A phenylalanine on a loop of the target lies at the heart of this binding site, with side chains from two binder helices gathered around it. The target is a bacterial antitoxin SocA-like Panacea domain-containing protein, and its partner is a 72-residue minibinder. Every structure and outcome here is computed, and nothing rests on a binding measurement.

Target sequence: MYRVIDVAQYIIRRCHLQGRSISNLKLQKILYFVQAQYLVTTGNKCFSEDIEAWDFGPVVPVAYHYYKAYGSANIPIFKRIGEKREMISSEDRMIIDEIIDECSKRSASALVQITHNQAPWKNHYAKGNNIIPPSEIKEYFK

Starting binder: MESDDDYTEEQKQEPPYRAVQRLKETMSDEEVDAVFDIAYARHSRPRTEPVSPAAWLRFFREAFAAARAELR

Computed backbone of the complex, before any changes:
């Protein structure tokens, strides 16, 4: 089980290597689908932090606030950050690479609309407890 | 005016993605993405109280209008 920032850095690096931009909004959608794929494949969470139902779809608040300083801009790779040893194991990369690549090809607006039409977000949006349980994500995507 | 007359009954009942589709009818894919990123950065938040379909549609319309103005 990873920290979400380690997963986020892997996603950002992979998008950049493929010549694709990634904003904070798009990052949140990809994190959601990565968690979903990992839950379905392994039965466990990829990252430990909660996912919440926000206005623009599922959000990981820890990752949102970490990257908030970039506003709407493409999140950069800095040489020193990109030189960190890869935290995601080769086995786990085999599980999540395809969903990262599939999502990175789509626009942020398309990803938002997809999540707005799916039960995990719908069931928790504008509720007293807006945390999207991992069990609901796993059940929906299985 | 700030009345429901600014929205048709169909618009008040539309899912938020239909409001987005209307935006796409007048903007390029690149512009739509920029609008979404700005609207997200300015207006995205957790929401823990019920919101009516009309209020939700109005939120997105206003957030997108403000984001479009920033692109200029």
């Amino acid at each position: 089980m990873y920290r979400v920032i380690d997963v986020a850095q892997y996603i950002i690096r992979r998008c950049h290597l493929q010549g694709r931009s990634i904003s904070n909004l798009k990052l949140q959608k990809i994190l959601y689908f990565v968690q979903a794929q990992y839950l379905v494949t392994t039965g466990n969470k990829c990252f430990s932090e909660d996912i919440e139902a926000w206005d623009f779809g599922p959000v990981v608040p820890v990752a949102y606030h970490y990257y908030k300083a970039y506003g709407s801009a493409n999140i950069p790779i800095f040489k020193r950050i990109g030189e960190k040893r890869e935290m995601i194991s080769s086995e786990d990369r085999m599980i999540i690479d395809e969903i990262i690549d599939e999502c990175s090809k789509r626009s942020a607006s398309a990803l938002v609309q997809i999540t707005h039409n799916q039960a995990p977000w719908k069931n928790h949006y504008a509720k007293g407890n807006n945390i999207i349980p991992p069990s609901e994500i796993k059940e929906y995507f299985k | 005016m700030e009345s429901d007359d600014d929205y048709t009954e169909e618009q008040k009942q539309e899912p938020p993605y239909r409001a987005v589709q209307r935006l796409k009818e007048t903007m390029s894919d690149e512009e739509v993405d920029a609008v979404f990123d700005i609207a997200y950065a300015r207006h995205s938040r957790p929401r823990t109280e019920p919101v009516s379909p009309a209020a939700w549609l109005r939120f997105f319309r206003e957030a997108f209008a403000a984001a479009r103005a920033e692109l200029r």

Each design makes one or two swaps in the binder and is compared with the parent sequence, meaning the best design so far.

Q: Ala39 rests against the target's Phe56, and Arg45 forms a backbone-to-backbone hydrogen bond with the target's Asp55. What happens with tryptophan in place of Ala39 and valine in place of Arg45?

A: Predicted binding is reduced, and no reliable pose emerges. Tryptophan may be too bulky, or branched valine may distort the loop, but the two effects cannot be separated.

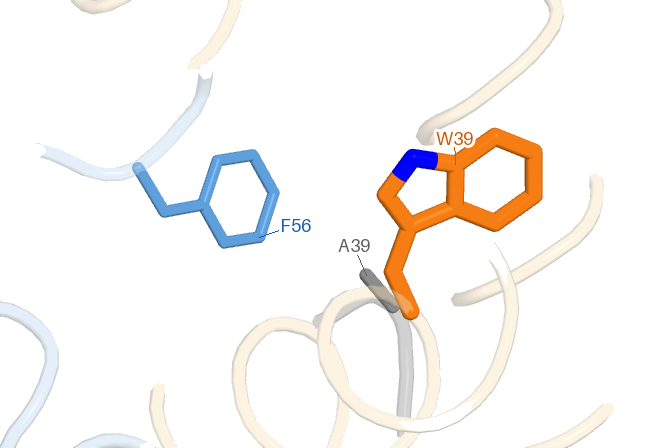
Tryptophan in place of Ala39 beside target Phe56, with the old side chain gray, the new one orange and the target blue. Only one of the repeated predictions is pictured each time, with dashes for its possible hydrogen bonds; the text goes by what most predictions agree on, which may be fewer bonds.

Q: Asp33 touches target Ser107, while Phe36 nestles among target Leu25, Phe56, Ser109 and Val112. How about tyrosine in place of Asp33 and valine in place of Phe36?

A: The pair is expected to hurt. The binder's placement becomes uncertain, perhaps because valine cannot cover the largely nonpolar patch under the ring, though tyrosine may contribute too.

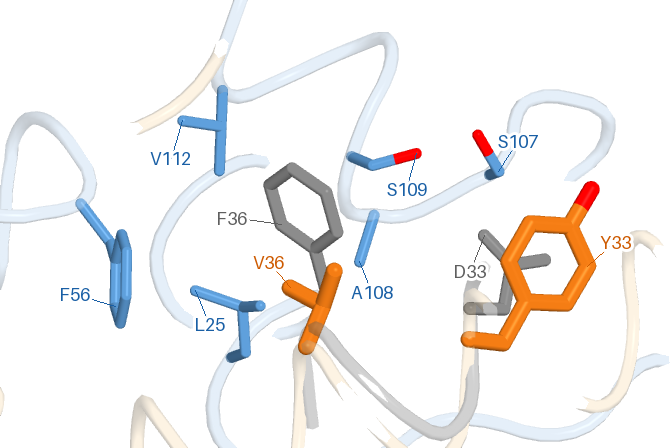
Valine in place of Phe36 and tyrosine in place of Asp33, near target Phe56, Ser107 and Val112.

Q: Tyr40 fills a pocket of target Asn24, Leu25, Phe56, Val59 and Tyr64, and binder Ser44 also meets that phenylalanine. What comes of leucine in place of Tyr40 and methionine in place of Ser44?

A: Predicted binding is weaker. There is no dependable complex to inspect, but leucine could underfill the pocket, and methionine could crowd its edge.

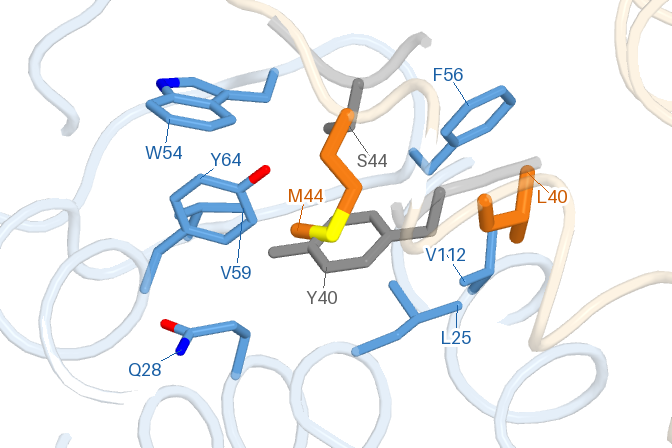
Leucine in place of Tyr40 and methionine in place of Ser44, near target Leu25, Phe56 and Tyr64.

Q: Suppose leucine in place of Tyr40, in that same pocket, comes with leucine in place of Pro46, which leans on target Trp54?

A: The predicted effect is strongly negative, and the pose is unresolved. Losing proline may loosen the binder's loop, adding to any cost of losing the aromatic ring.

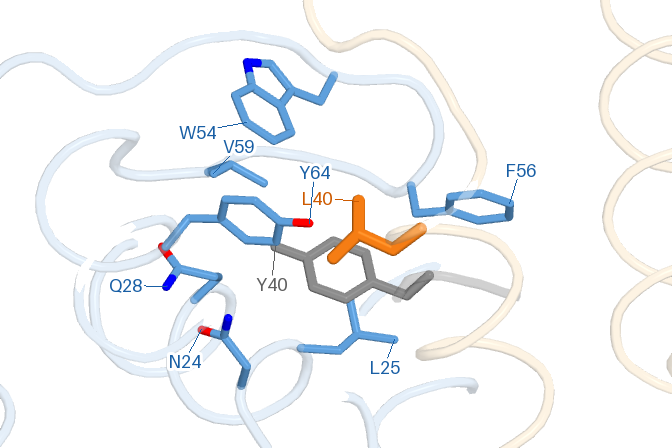
Leucine in place of Tyr40, among target Leu25, Phe56, Val59 and Tyr64.

Q: What does leucine in place of Asp33, next to target Ser107, do alone?

A: This swap is predicted to be deleterious. No trustworthy contacts are available, but the serine's surroundings plausibly suit a small polar side chain better than a greasy one.

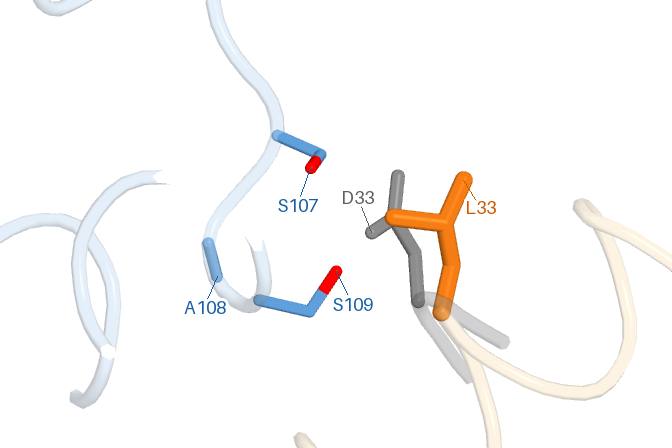
Leucine in place of Asp33, near target Ser107, Ala108 and Ser109.

Q: The backbones of Arg45 and Thr48 hydrogen-bond to those of target Asp55 and Gly128, respectively. What about asparagine in place of Arg45 and tryptophan in place of Thr48?

A: Predicted binding is much weaker, with no convincing docked arrangement. Backbone pairing needs a close approach, which a large indole might obstruct, although either swap could be responsible.

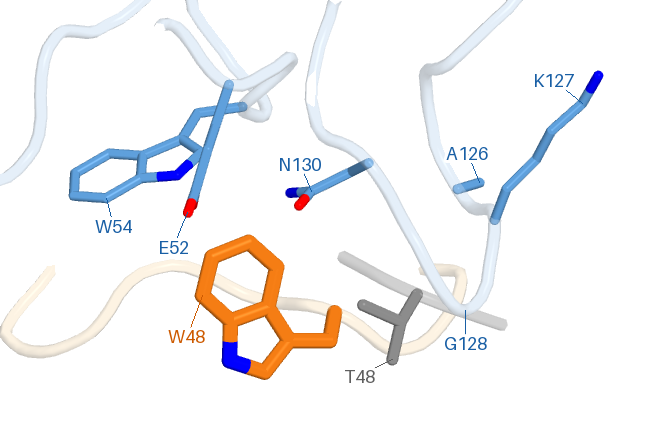
Tryptophan in place of Thr48, near target Trp54, Gly128 and Asn130.

Q: And serine in place of Thr48, at that same contact with target Gly128?

A: It is expected to hurt, and the binding geometry is again uncertain. Serine keeps the hydroxyl, so threonine's methyl group may supply packing or help shape the loop.

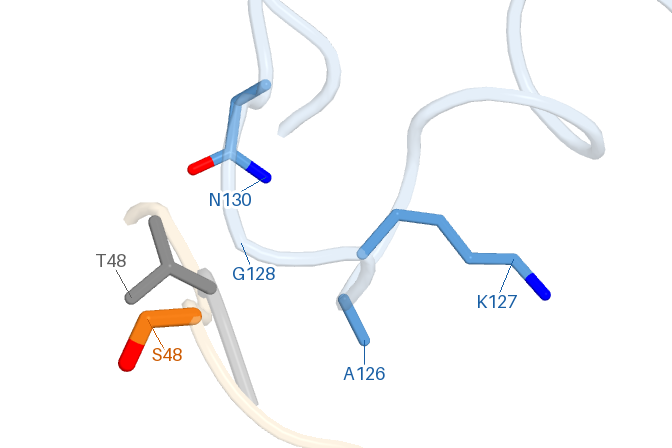
Serine in place of Thr48, near target Lys127, Gly128 and Asn130.

Q: Glu2 has no steady partner, while the binder's Trp56 lies against target Trp121 and Tyr125, hydrogen-bonding to the latter. What follows from leucine in place of Glu2 and glutamine in place of Trp56?

A: Predicted binding is greatly improved, and this design becomes the parent sequence. Leu2 settles against target Phe33, Ile99, Glu102, Cys103, Arg106 and Ile114, with a backbone hydrogen bond to that arginine. The binder's Met1 also makes contact, while its Gln56 only grazes the target. A new hydrophobic anchor is a plausible cause, but neither swap is tested alone.

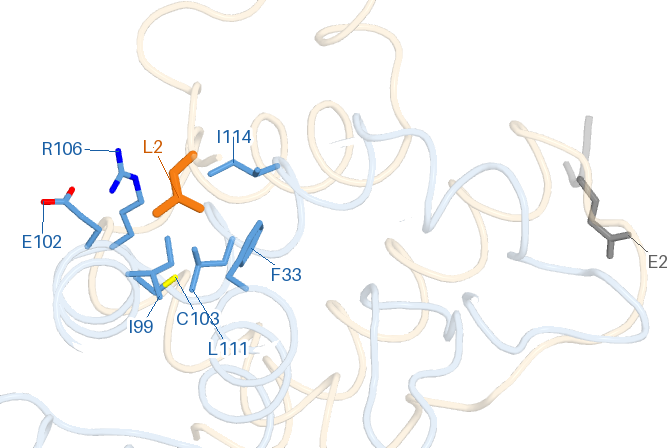
Leucine in place of Glu2 near target Phe33, Ile99 and Arg106, with the old binder laid onto the new pose.

Q: Asp33 now just brushes target Ser107 and Ser109, and Pro46 still meets target Trp54. How do glutamine in place of Asp33 and phenylalanine in place of Pro46 fare?

A: Together they are predicted to be highly deleterious, leaving no reliable pose. Both designs that replace Pro46 fare very poorly, hinting that its rigidity matters, though each carries another swap.

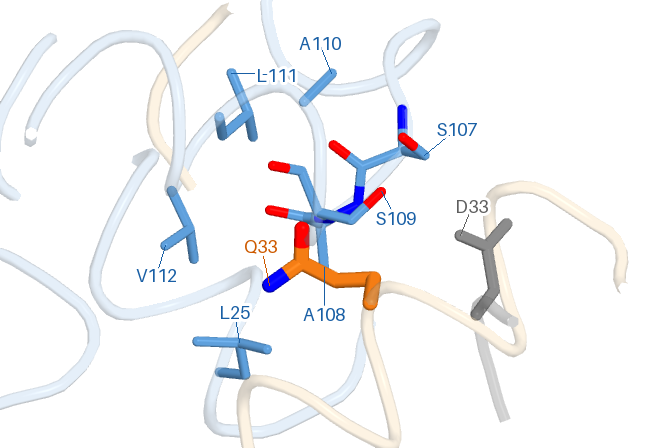
Glutamine in place of Asp33 near target Ser107 and Ser109, with the variant laid onto the earlier pose.

Q: Tyr40 still sits among target Asn24, Leu25, Phe56, Val59 and Tyr64. What about phenylalanine in place of Tyr40?

A: The swap is expected to help and is carried forward. The ring keeps those neighbours and adds target Gln28, although Leu2 loses its hydrogen bond to target Arg106 and its contact with target Ile114. The pocket seems to prefer a ring without a hydroxyl, which can be costly to bury.

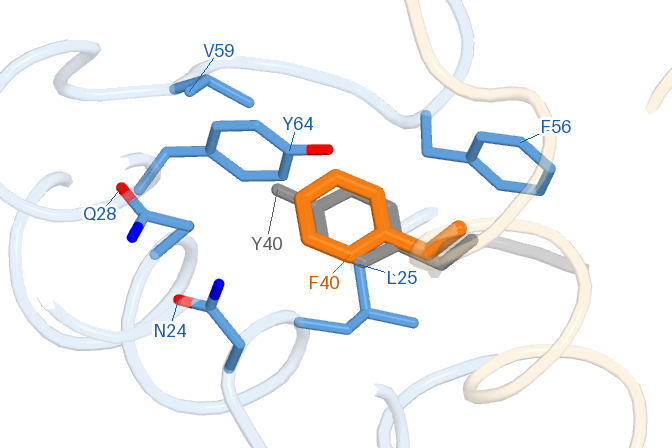
Phenylalanine in place of Tyr40, among target Leu25, Gln28, Phe56 and Tyr64.

Q: Phe60 presses against target Phe56. What is the effect of tyrosine in place of Phe60?

A: Predicted binding is stronger, so Tyr60 joins the parent sequence. It keeps the ring contact and hydrogen-bonds to the backbone of target Asp55. Elsewhere, Asp33 gains a hydrogen bond to target Ser107, and Arg45 a backbone one to target Asp55. Here a hydroxyl probably pays because it has a partner.

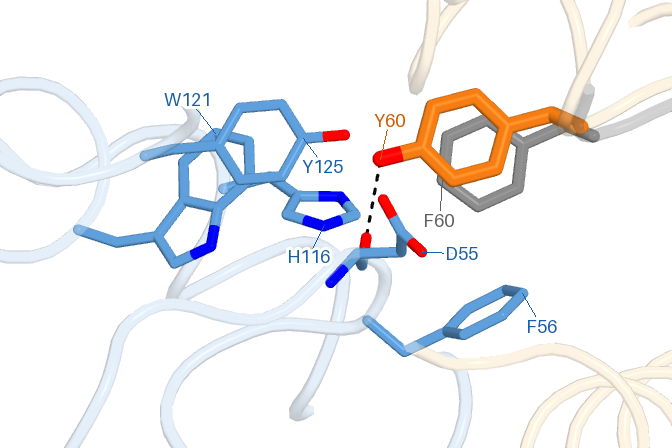
Tyrosine in place of Phe60, near target Asp55 and Phe56.

Q: Lys24 skims target Gln113, and Gln56 now rests on target Tyr125. What happens with arginine in place of both Lys24 and Gln56?

A: The predicted effect is negative. Arg24 hardly reaches target Ser109, and Arg56 keeps the tyrosine contact. The cost may be indirect, since Glu14 loses a salt bridge to target Lys122 and Asp33 its hydrogen bond to target Ser107.

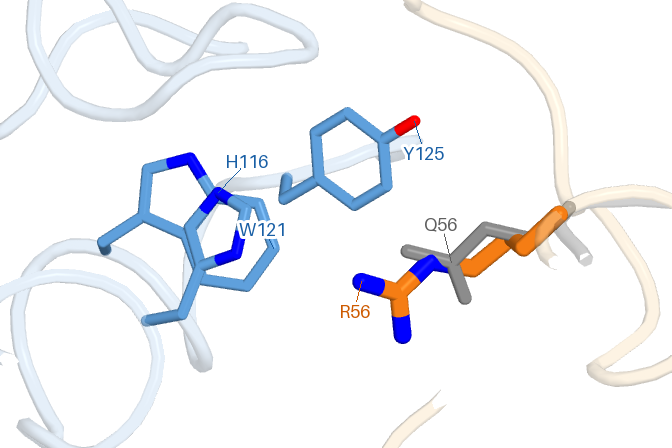
Arginine in place of Gln56, near target His116, Trp121 and Tyr125.

Q: Ile38 makes glancing contact with target Ser72. How about valine in place of Ile38?

A: Predicted binding is essentially unchanged, and the parent sequence keeps isoleucine. Valine touches the serine just as lightly, so the missing carbon probably contributes little.

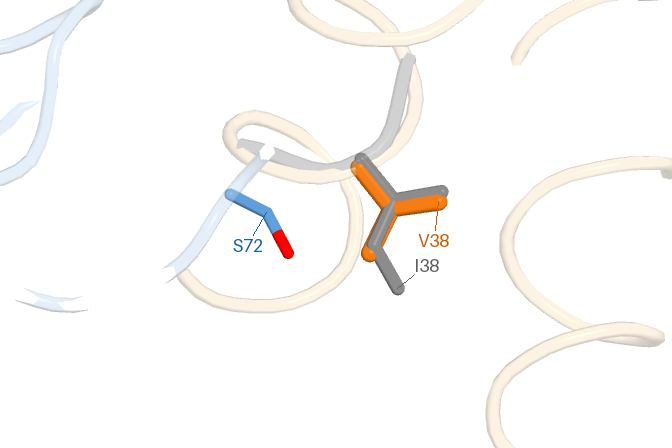
Valine in place of Ile38, beside target Ser72.

Q: Phe40 contacts target Asn24, Leu25, Gln28, Phe56, Val59 and Tyr64. What does valine in place of Phe40 do?

A: It reduces predicted binding. Valine makes a backbone hydrogen bond to target Tyr64 but packs against only target Leu25 and Phe56. As with leucine here, a smaller, nonaromatic side chain appears to underfill the pocket.

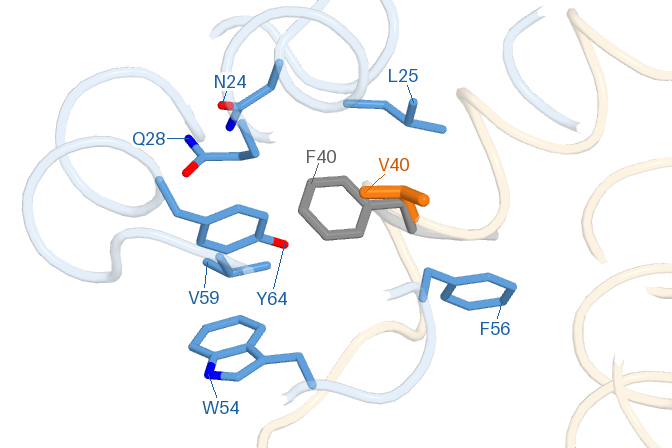
Valine in place of Phe40, among target Leu25, Phe56, Val59 and Tyr64.

Q: Val32 is only just in reach of target Ser109. What comes of isoleucine in place of Val32?

A: This swap is predicted to be beneficial and is kept. Ile32 has no steady target contact, but the binder's tail shifts: Met1 leaves target Phe33, Ala36 and Gln37 for target Gln113, to which Leu2 gains a backbone hydrogen bond. The local contacts do not explain the improvement.

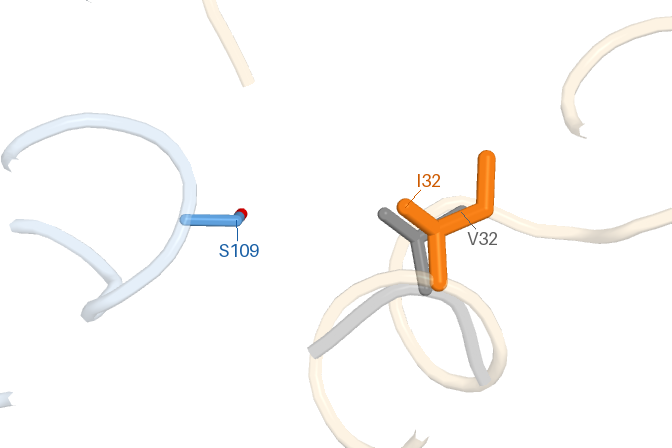
Isoleucine in place of Val32, near target Ser109.

Q: Phe36 lies against target Phe56, Ser109 and Val112. What about tyrosine in place of Phe36?

A: The predicted effect is about neutral, so phenylalanine stays. Tyr36 keeps the packing and hydrogen-bonds to target Gln113, but the binder's Tyr7 loses its own bond to that residue, which may cancel the gain.

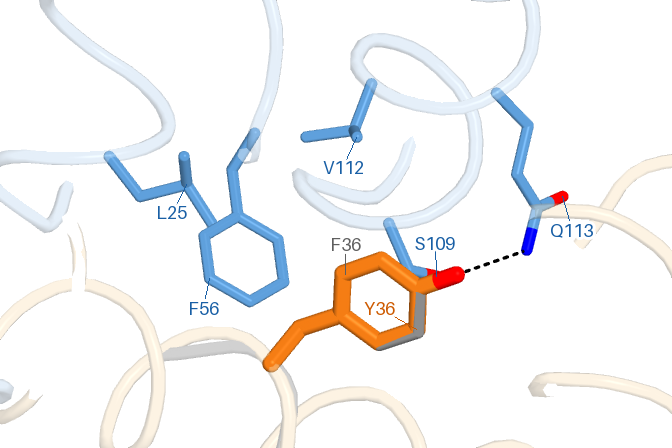
Tyrosine in place of Phe36, near target Phe56, Val112 and Gln113.

The best design overall carries Leu2, Ile32, Phe40, Gln56 and Tyr60. Its predicted binding is far stronger than the starting binder's, and its interface is modelled with confidence.

Final binder: MLSDDDYTEEQKQEPPYRAVQRLKETMSDEEIDAVFDIAFARHSRPRTEPVSPAAQLRFYREAFAAARAELR

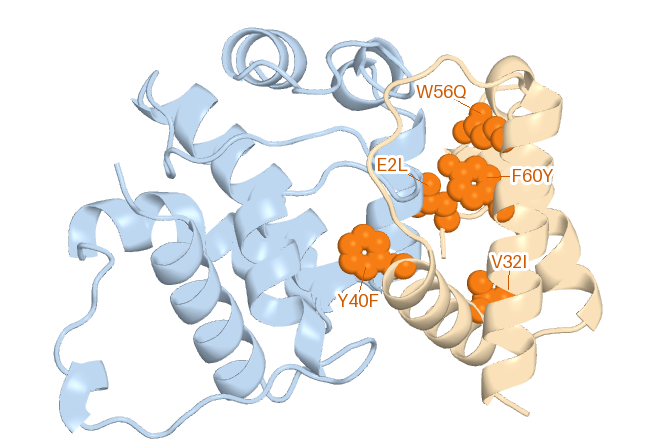
The whole final complex, with the target pale blue, the binder pale orange and side chains that differ from the start as orange spheres.

For this target, the predictions favor an aromatic cluster around its Phe56, built from the binder's Phe36, Phe40, Phe59, Tyr60 and Phe64. Hydroxyls are a local decision: binder position 40 does better without one, position 60 gains from one that can reach the target's backbone, and position 36 accepts either ring.

They also favor keeping the binder's loop from Arg45 to Thr48, which pairs with the target's backbone and holds Arg47 in a salt bridge with target Asp55. Small, polar Asp33 suits target Ser107 and Ser109. Leucine at binder position 2 and glutamine at 56 are favored as a pair, and isoleucine at 32 for unclear reasons.

The swaps most clearly predicted to hurt on their own are valine at 40, leucine at 33 and serine at 48. Paired swaps add less certain warnings against shrinking Phe36, enlarging Ala39 or Thr48, and replacing Pro46.